Mutating a nanobody against a putative DNA-binding transcriptional regulator from Enterobacterales

Target sequence: MIAAWTGRDAGDTQMILHTHALLGEVLAFRLGRETILLRTGWTQFDAQKTEQIFEVITCHIDFILHGLSQRSLG

Starting nanobody, numbered sequentially along the chain: EVQLVESGGGLVQAGGSLRLSCAASGRTFRTVVMGWFRQAPGKERTFVARIFLPSGSTYYADSVKGRFTISRDNAKNTVYLQMNSLKPEDTAIYYCAAFSFDLETGLTTYWGQGTQVTVSS

Co-folded model of the target and the binder:
Amino acid sequence: MIAAWTGRDAGDTQMILHTHALLGEVLAFRLGRETILLRTGWTQFDAQKTEQIFEVITCHIDFILHGLSQRSLG
Amino acid sequence: EVQLVESGGGLVQAGGSLRLSCAASGRTFRTVVMGWFRQAPGKERTFVARIFLPSGSTYYADSVKGRFTISRDNAKNTVYLQMNSLKPEDTAIYYCAAFSFDLETGLTTYWGQGTQVTVSS
Repeated sequence: MIAAWTGRDAGDTQMILHTHALLGEVLAFRLGRETILLRTGWTQFDAQKTEQIFEVITCHIDFILHGLSQRSLG
Repeated sequence: EVQLVESGGGLVQAGGSLRLSCAASGRTFRTVVMGWFRQAPGKERTFVARIFLPSGSTYYADSVKGRFTISRDNAKNTVYLQMNSLKPEDTAIYYCAAFSFDLETGLTTYWGQGTQVTVSS
């Protein structure tokens, strides 16, 4: 998935691990909602809270794509 | 769900130019990257270019750097690929792609149907 966007081989172990880590943080926000509410002090998830989560994950995608593209550019 | 429709492909002589367009529709607000891939006859689909939608930053495969430019219309869900100095080696089906995520379904890449580009010598 991510590997295609960098031009790297999808079977490369590092690409598999990066993809897994990113999927894991998406799942953590989906499955760990009670913990997030407790730590943030939010009373519920609404559109504005969901947008904040989207922004964090989007930032991580940018970092990952940038970092992997720099390494592959040699 | 995101639907992608490419246009602008065709037959062109070596050294010529084409501009591809990709219109995105559907649930596009979770799309963070758009880009172009191509598949030459008998080959696997390979990366060409991407644009990160929040910042506009771009990245290109080495084989097209300096010849191809990806861009977007900020007011539309449309990206473009300006292809200059075309070579016969650029002959391929060009696919638009969108990388999106949703907290319920995770990470997804959506693909268009493709548009044929043929570069004759």

All structures and outcomes here are predictions from a structural model, and none has been verified by measurement.

The first mutant, with aspartate in place of Arg50 and valine in place of Ala97, is predicted to bind more loosely than the starting nanobody. Arg50, in CDR2, hydrogen-bonds to the backbone of target Trp5 and Leu65 and to target Ser69. The shorter aspartate bonds to Trp5 and His66 instead, probably a poor substitute for that network. Val97, in CDR3, touches target Trp5 as alanine does.

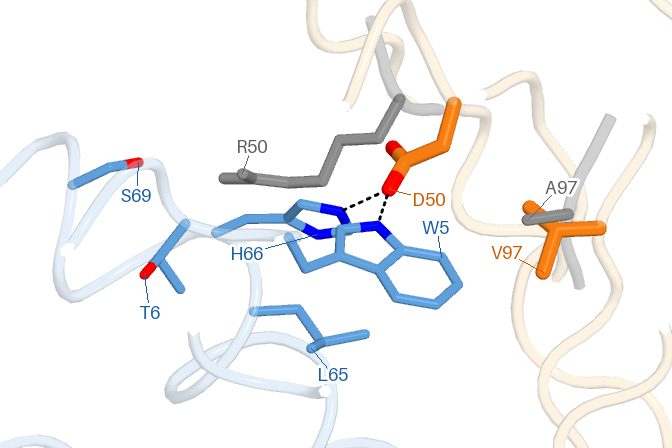
Aspartate in place of Arg50 and valine in place of Ala97 near target Trp5, Leu65, His66 and Ser69, with old side chains gray, new ones orange and target residues blue. Only one of the repeated predictions is pictured each time, with dashes for its possible hydrogen bonds; the text counts only contacts that most of the models share.

Checked in silico, phenylalanine in place of Gly35 with leucine in place of Phe99 looks like a large downgrade. Gly35, in CDR1, only grazes target Trp5. The new ring presses against it while the binder's Val33 and Phe37 lose touch with it, suggesting that the tryptophan is crowded out of its pocket. Leu99, in CDR3, keeps Trp5 but gives up target Met1 and Ile61.

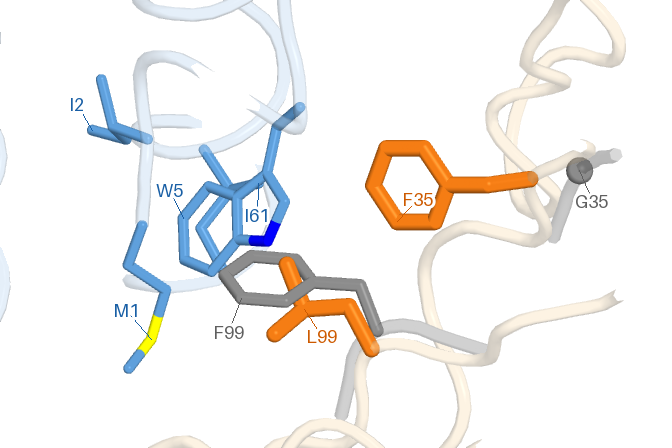
Phenylalanine in place of Gly35 and leucine in place of Phe99, with target Met1, Trp5 and Ile61.

With tyrosine in place of Arg30 and leucine in place of Phe99, the binder is expected to hold on more loosely than the starting design. Tyr30, in CDR1, still rests against target Phe54 but has no charge to pair with target Glu51. Leu99 again touches only target Trp5, and the binder's Phe101 loses target Ile61. Either mutation could be responsible.

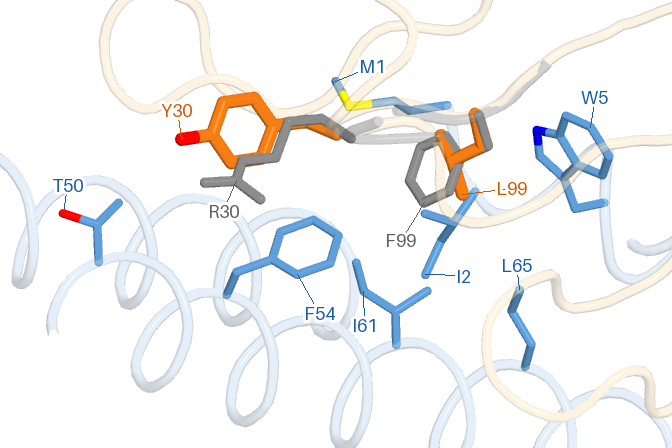
Tyrosine in place of Arg30 and leucine in place of Phe99, with target Met1, Trp5, Phe54 and Ile61.

Introducing tyrosine in place of both Arg30 and Leu103 decreases predicted affinity. The salt bridge to target Glu51 is again lost. In CDR3, Leu103 lies against target Ile53, whereas Tyr103 makes only a backbone hydrogen bond to the target's Arg30. The ring may fit poorly where a flexible aliphatic chain can settle.

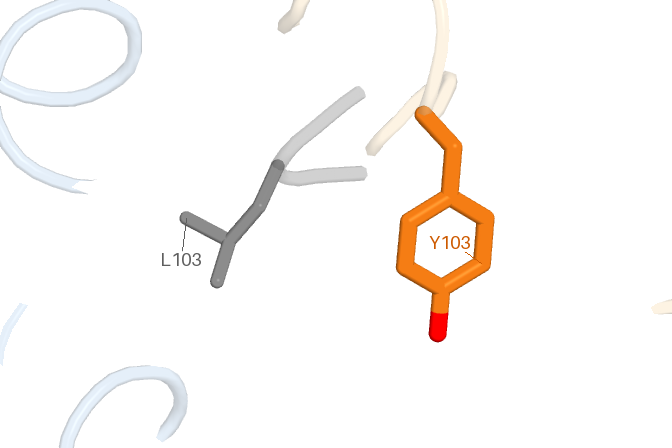
Tyrosine in place of Leu103, with the old binder laid onto the new pose and no target residue near enough to draw.

For leucine in place of Pro54, arginine in place of Ser57 and tyrosine in place of Phe101, predicted affinity is compromised. In CDR2, Leu54 makes fuller contact with target Thr58, and Arg57 forms a salt bridge with target Asp62 where serine has no steady partner. In CDR3, Tyr101 keeps target Phe54 and Ile57 and trades Ile61 for Val26. These contacts look reasonable and do not explain the decline.

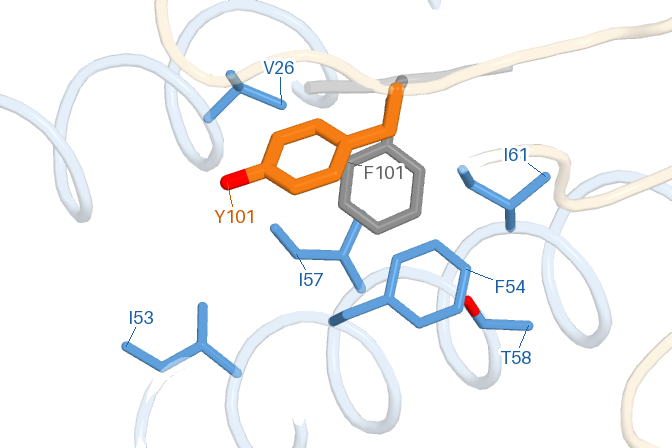
Tyrosine in place of Phe101, with target Val26, Phe54, Ile57 and Ile61.

The mutant with arginine in place of Ser57, tyrosine in place of Phe101 and methionine in place of Leu103 is predicted to bind more tightly, and becomes the best design so far. Arg57 pairs with target Asp62 and leans on His66, while Tyr101 sits among target Val26, Phe54 and Ile57. The longer Met103 keeps target Ile53 and also reaches Arg33 and Phe45. The previous mutant shares the first two mutations, so the difference lies in adding Met103, keeping the binder's Pro54, or both.

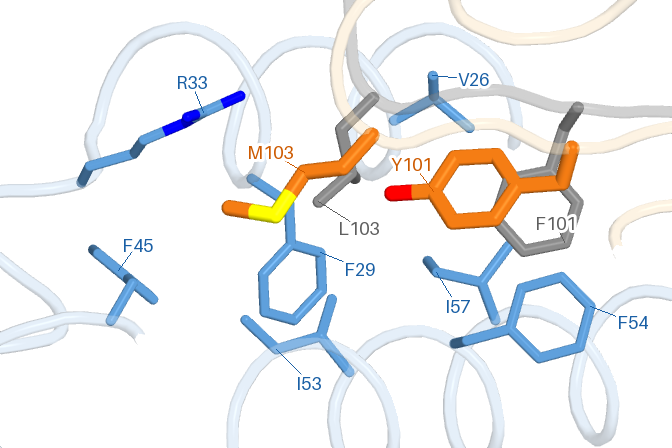
Methionine in place of Leu103 and tyrosine in place of Phe101, with target Val26, Arg33, Phe45, Ile53, Phe54 and Ile57.

In the model, leucine in place of Val33 with histidine in place of Tyr59 looks like a downgrade from the new best design. Leu33, in CDR1, keeps target Trp5 and adds Leu65. His59, in CDR2, still touches target Ser69 but lacks the tyrosine's hydrogen bond to its backbone. That lost bond may outweigh the added nonpolar contact.

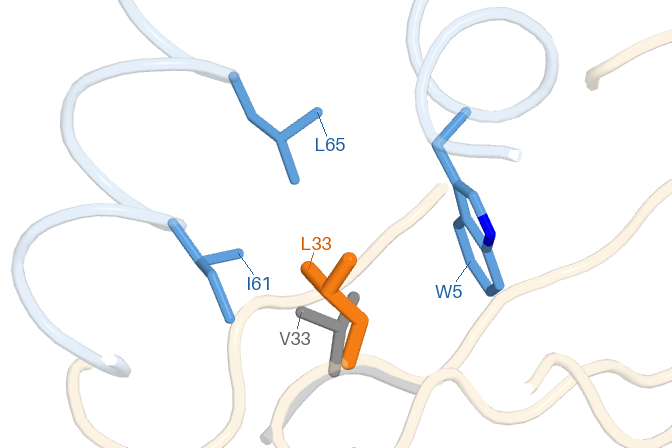
Leucine in place of Val33, with target Trp5, Ile61 and Leu65.

With threonine in place of Phe52 and leucine in place of Tyr101, the modelled hold is looser than that of the best design so far. Phe52, in CDR2, covers target Thr58 and Asp62, while the small threonine offers just a hydrogen bond to Asp62. Leu101 meets the same target residues as the tyrosine. Both mutations shrink a side chain, so less surface is probably buried.

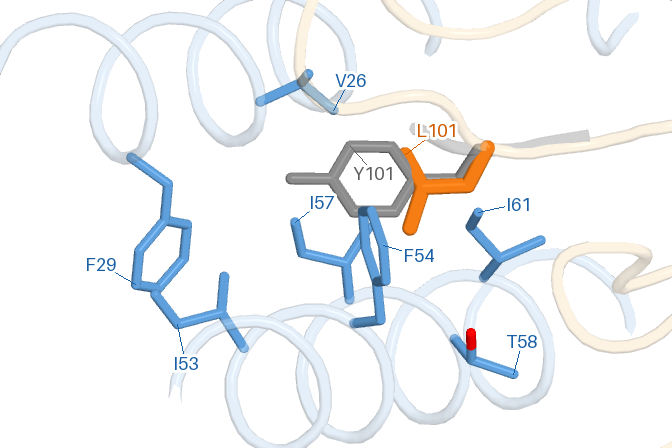
Leucine in place of Tyr101, with target Val26, Phe54 and Ile57.

Introducing glycine in place of Arg30, isoleucine in place of Val33 and methionine in place of Phe99 leaves predicted affinity about unchanged, and the mutant is not kept. Gly30 forfeits the salt bridge to target Glu51 and hardly meets target Phe54. Ile33 and Met99 both stay on target Trp5, with the methionine exchanging Met1 and Ile61 for Ile2. Either the salt bridge is worth little or the other mutations offset its loss.

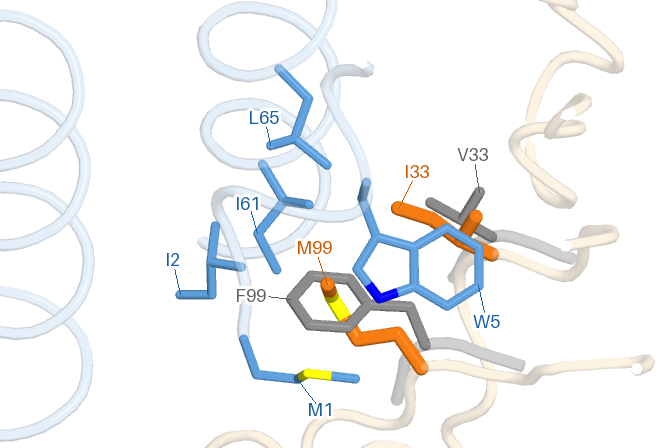
Methionine in place of Phe99 and isoleucine in place of Val33, with target Met1, Ile2, Trp5 and Ile61.

For methionine in place of Phe52 and aspartate in place of Glu104, predicted affinity is improved, and both are carried forward. Met52 stays against target Asp62 and moves from Thr58 to Ile61, a nonpolar partner that suits its flexible chain. Asp104, in CDR3, preserves the glutamate's salt bridge to target Arg33. The binder's Ser55 gains a hydrogen bond to target Asp62, though its Thr109 lets go of target Trp5. Neither mutation can be credited alone.

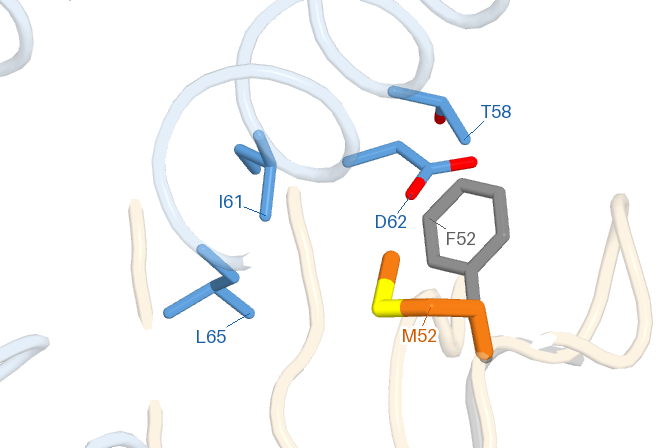
Methionine in place of Phe52, with target Thr58, Ile61 and Asp62.

The mutant with serine in place of Arg50, isoleucine in place of Phe99 and glutamate in place of Asp104 is predicted to bind more loosely than the best design so far. Ser50 touches target Trp5 but makes none of the arginine's hydrogen bonds. Ile99 retains only Trp5, and Glu104 fails to form the salt bridge to target Arg33 this time. Any of these losses could contribute.

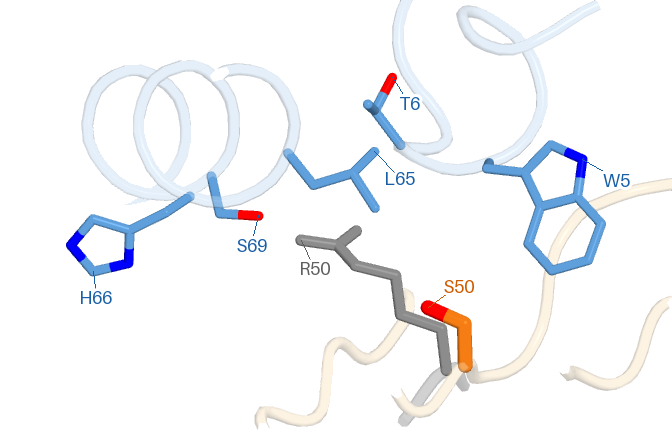
Serine in place of Arg50, with target Trp5, Leu65 and Ser69.

Checked in silico, glycine in place of Arg30, isoleucine in place of Met52 and methionine in place of Phe99 look like a wash, and the best design so far stands. Gly30 again gives up target Glu51, Ile52 keeps target Asp62 but not Ile61, and Met99 touches target Trp5 and Ile61. The binder's Tyr101 and Leu107 pick up target Ile53 and Ile61 respectively, which may balance the losses.

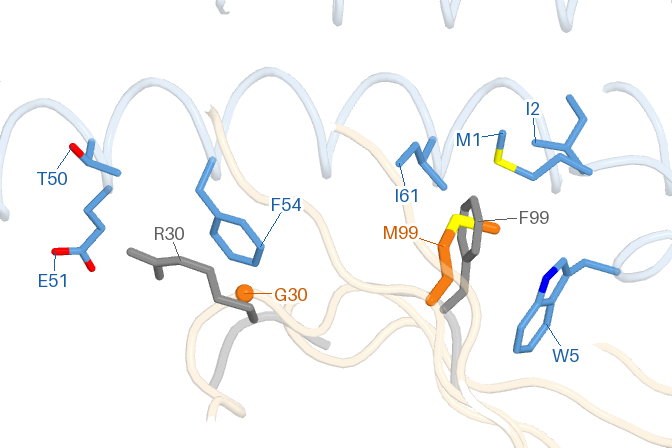
Methionine in place of Phe99 and glycine in place of Arg30, with target Trp5, Glu51, Phe54 and Ile61.

With serine in place of Arg57 and phenylalanine in place of Tyr101, both starting residues, the binder is expected to hold on more loosely than the best design so far. Ser57 loses the salt bridge to target Asp62 and the contact with His66. Phe101 keeps the tyrosine's partners and adds target Ile53, although the binder's Met103 slips off target Phe45. The lost charge pair is a plausible cause, but it is not isolated.

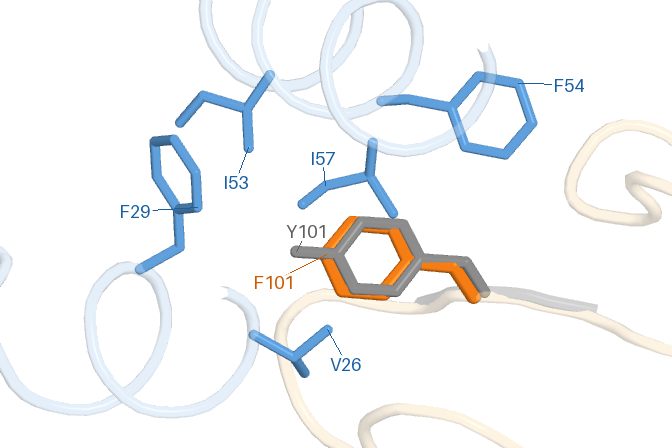
Phenylalanine in place of Tyr101, with target Val26, Ile53, Phe54 and Ile57.

Introducing leucine in place of Arg50 and asparagine in place of Phe99 sharply decreases predicted affinity. Leu50 still lies against target Trp5 and Leu65, but its side chain cannot hydrogen-bond. Asn99 bonds to Trp5 yet loses target Ile2 and Ile61, and puts a polar amide in nonpolar surroundings. The site seems to prefer the reverse, with hydrogen-bond donors at binder position 50 and a hydrophobic chain at 99.

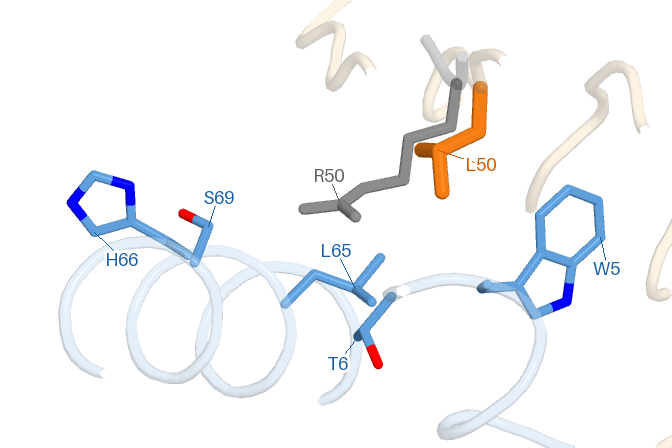
Leucine in place of Arg50, with target Trp5, Leu65 and Ser69.

For serine in place of Arg30 and asparagine in place of Gly35, predicted affinity is severely compromised. The model cannot place this mutant on the target with confidence, so its contacts cannot be read. Earlier mutants tolerate losing the binder's Arg30, which casts suspicion on the side chain added at position 35, beside target Trp5.

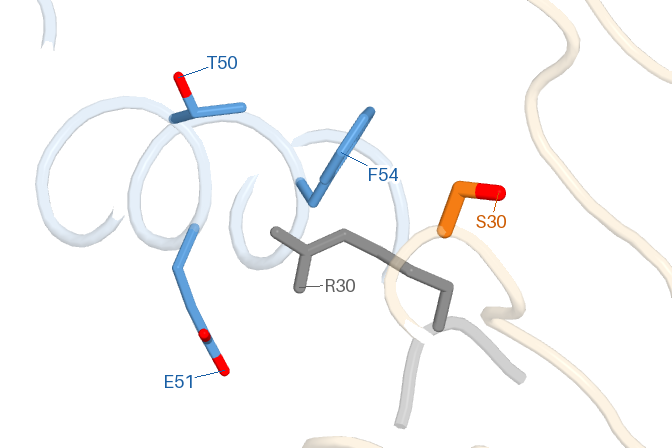
Serine in place of Arg30, with target Thr50, Glu51 and Phe54.

The mutant with leucine in place of Pro54 and methionine in place of Phe99 is predicted to bind more tightly, and becomes the best design so far. Leu54 keeps target Thr58 and extends to Glu55. Met99 touches only target Trp5, while the binder's Tyr101 gains target Ile53 and its Leu107 gains target Ile61, suggesting that CDR3 settles differently. Both mutations appear earlier in mutants that bring no gain, so their value seems to depend on context. Leucine and isoleucine at 99 also touch only Trp5, so that contact does not explain why methionine fares better.

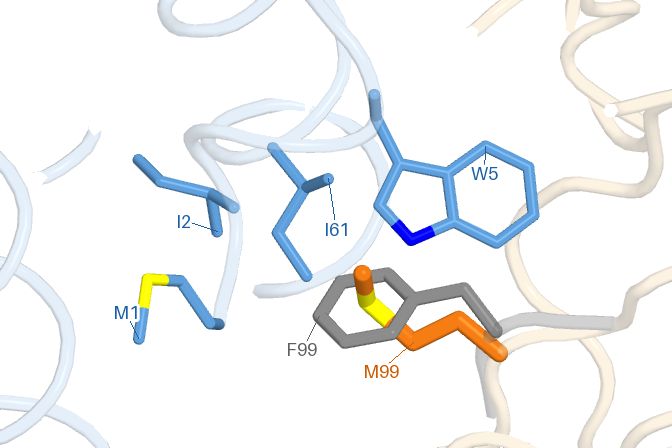
Methionine in place of Phe99, with target Met1, Ile2, Trp5 and Ile61.

In the model, leucine in place of Val32, glutamate in place of Gly35 and leucine in place of Arg50 look like a large downgrade. Leu32, in CDR1, keeps target Phe54 and Thr58 but loses Ile61, and Leu50 again lacks the arginine's hydrogen bonds. Glu35 bonds to target Trp5, but the binder's Val33 and Phe37 lose that residue, just as with phenylalanine at 35. Crowding and a buried charge probably both count against it.

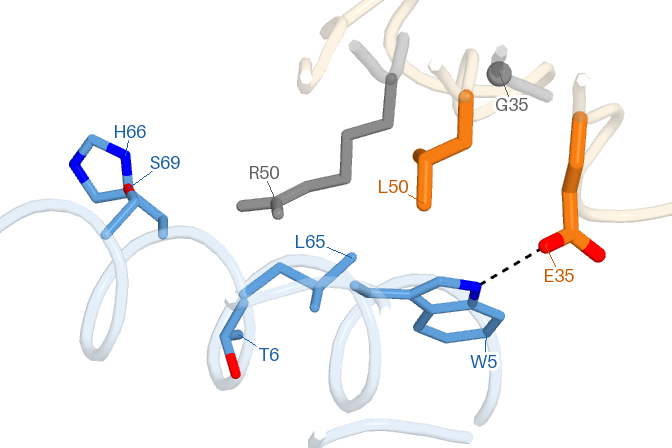
Leucine in place of Arg50 and glutamate in place of Gly35, with target Trp5, Leu65 and Ser69.

With lysine in place of Arg30, valine in place of Gly35 and threonine in place of Arg50, the modelled hold is far looser than that of the best design so far. Lys30 restores a salt bridge to target Glu51, which Arg30 no longer makes in that design. Val35 presses on target Trp5, and Thr50 bonds to the Trp5 backbone but misses Leu65 and Ser69. The binder's Tyr59 also loses its bond to target Ser69. The regained charge pair seems unable to offset the changes around the tryptophan.

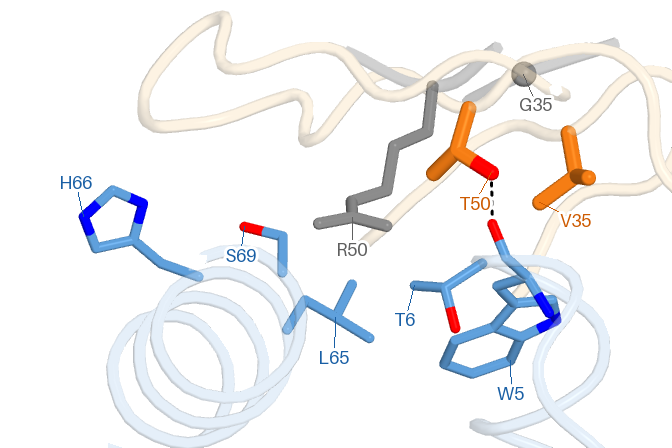
Threonine in place of Arg50 and valine in place of Gly35, with target Trp5, Leu65 and Ser69.

The best design overall carries Met52, Leu54, Arg57, Met99, Tyr101, Met103 and Asp104. It is predicted to bind far better than the starting nanobody, with a confidently modelled interface.

Final sequence: EVQLVESGGGLVQAGGSLRLSCAASGRTFRTVVMGWFRQAPGKERTFVARIMLLSGRTYYADSVKGRFTISRDNAKNTVYLQMNSLKPEDTAIYYCAAMSYDMDTGLTTYWGQGTQVTVSS

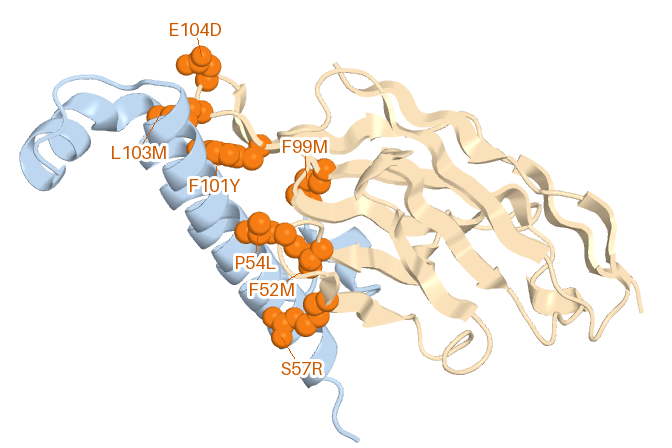
The final complex, with the target pale blue, the binder pale orange and side chains that differ from the start as orange spheres.

The predictions favor a binder that encloses target Trp5 with nonpolar side chains, here Val33, Phe37, Phe47, Ala97 and Met99, and leaves room for it with Gly35. They also favor Arg50, whose long chain lies along target Trp5 and Leu65 and hydrogen-bonds to their backbone and to Ser69, with the binder's Tyr59 bonding alongside. Every mutant that replaces Gly35 fares far worse, and every one that replaces Arg50 fares worse or far worse, though always in company with other mutations.

Along the target's helices, the model prefers an aromatic ring at binder position 101 against Val26, Ile53, Phe54 and Ile57, and a flexible methionine at 103 reaching Phe45 and Ile53. The binder's Val32, Met52, Leu54 and Leu107 add nonpolar cover around target Thr58 and Ile61. The favored charges are a positive one at binder position 57 for target Asp62 and a negative one at 104 for target Arg33, while the salt bridge to target Glu51 appears dispensable. The changes to avoid, as far as these predictions go, are any side chain at binder position 35, a shorter one at 50, a polar one at 99, and probably a bulky ring at 103.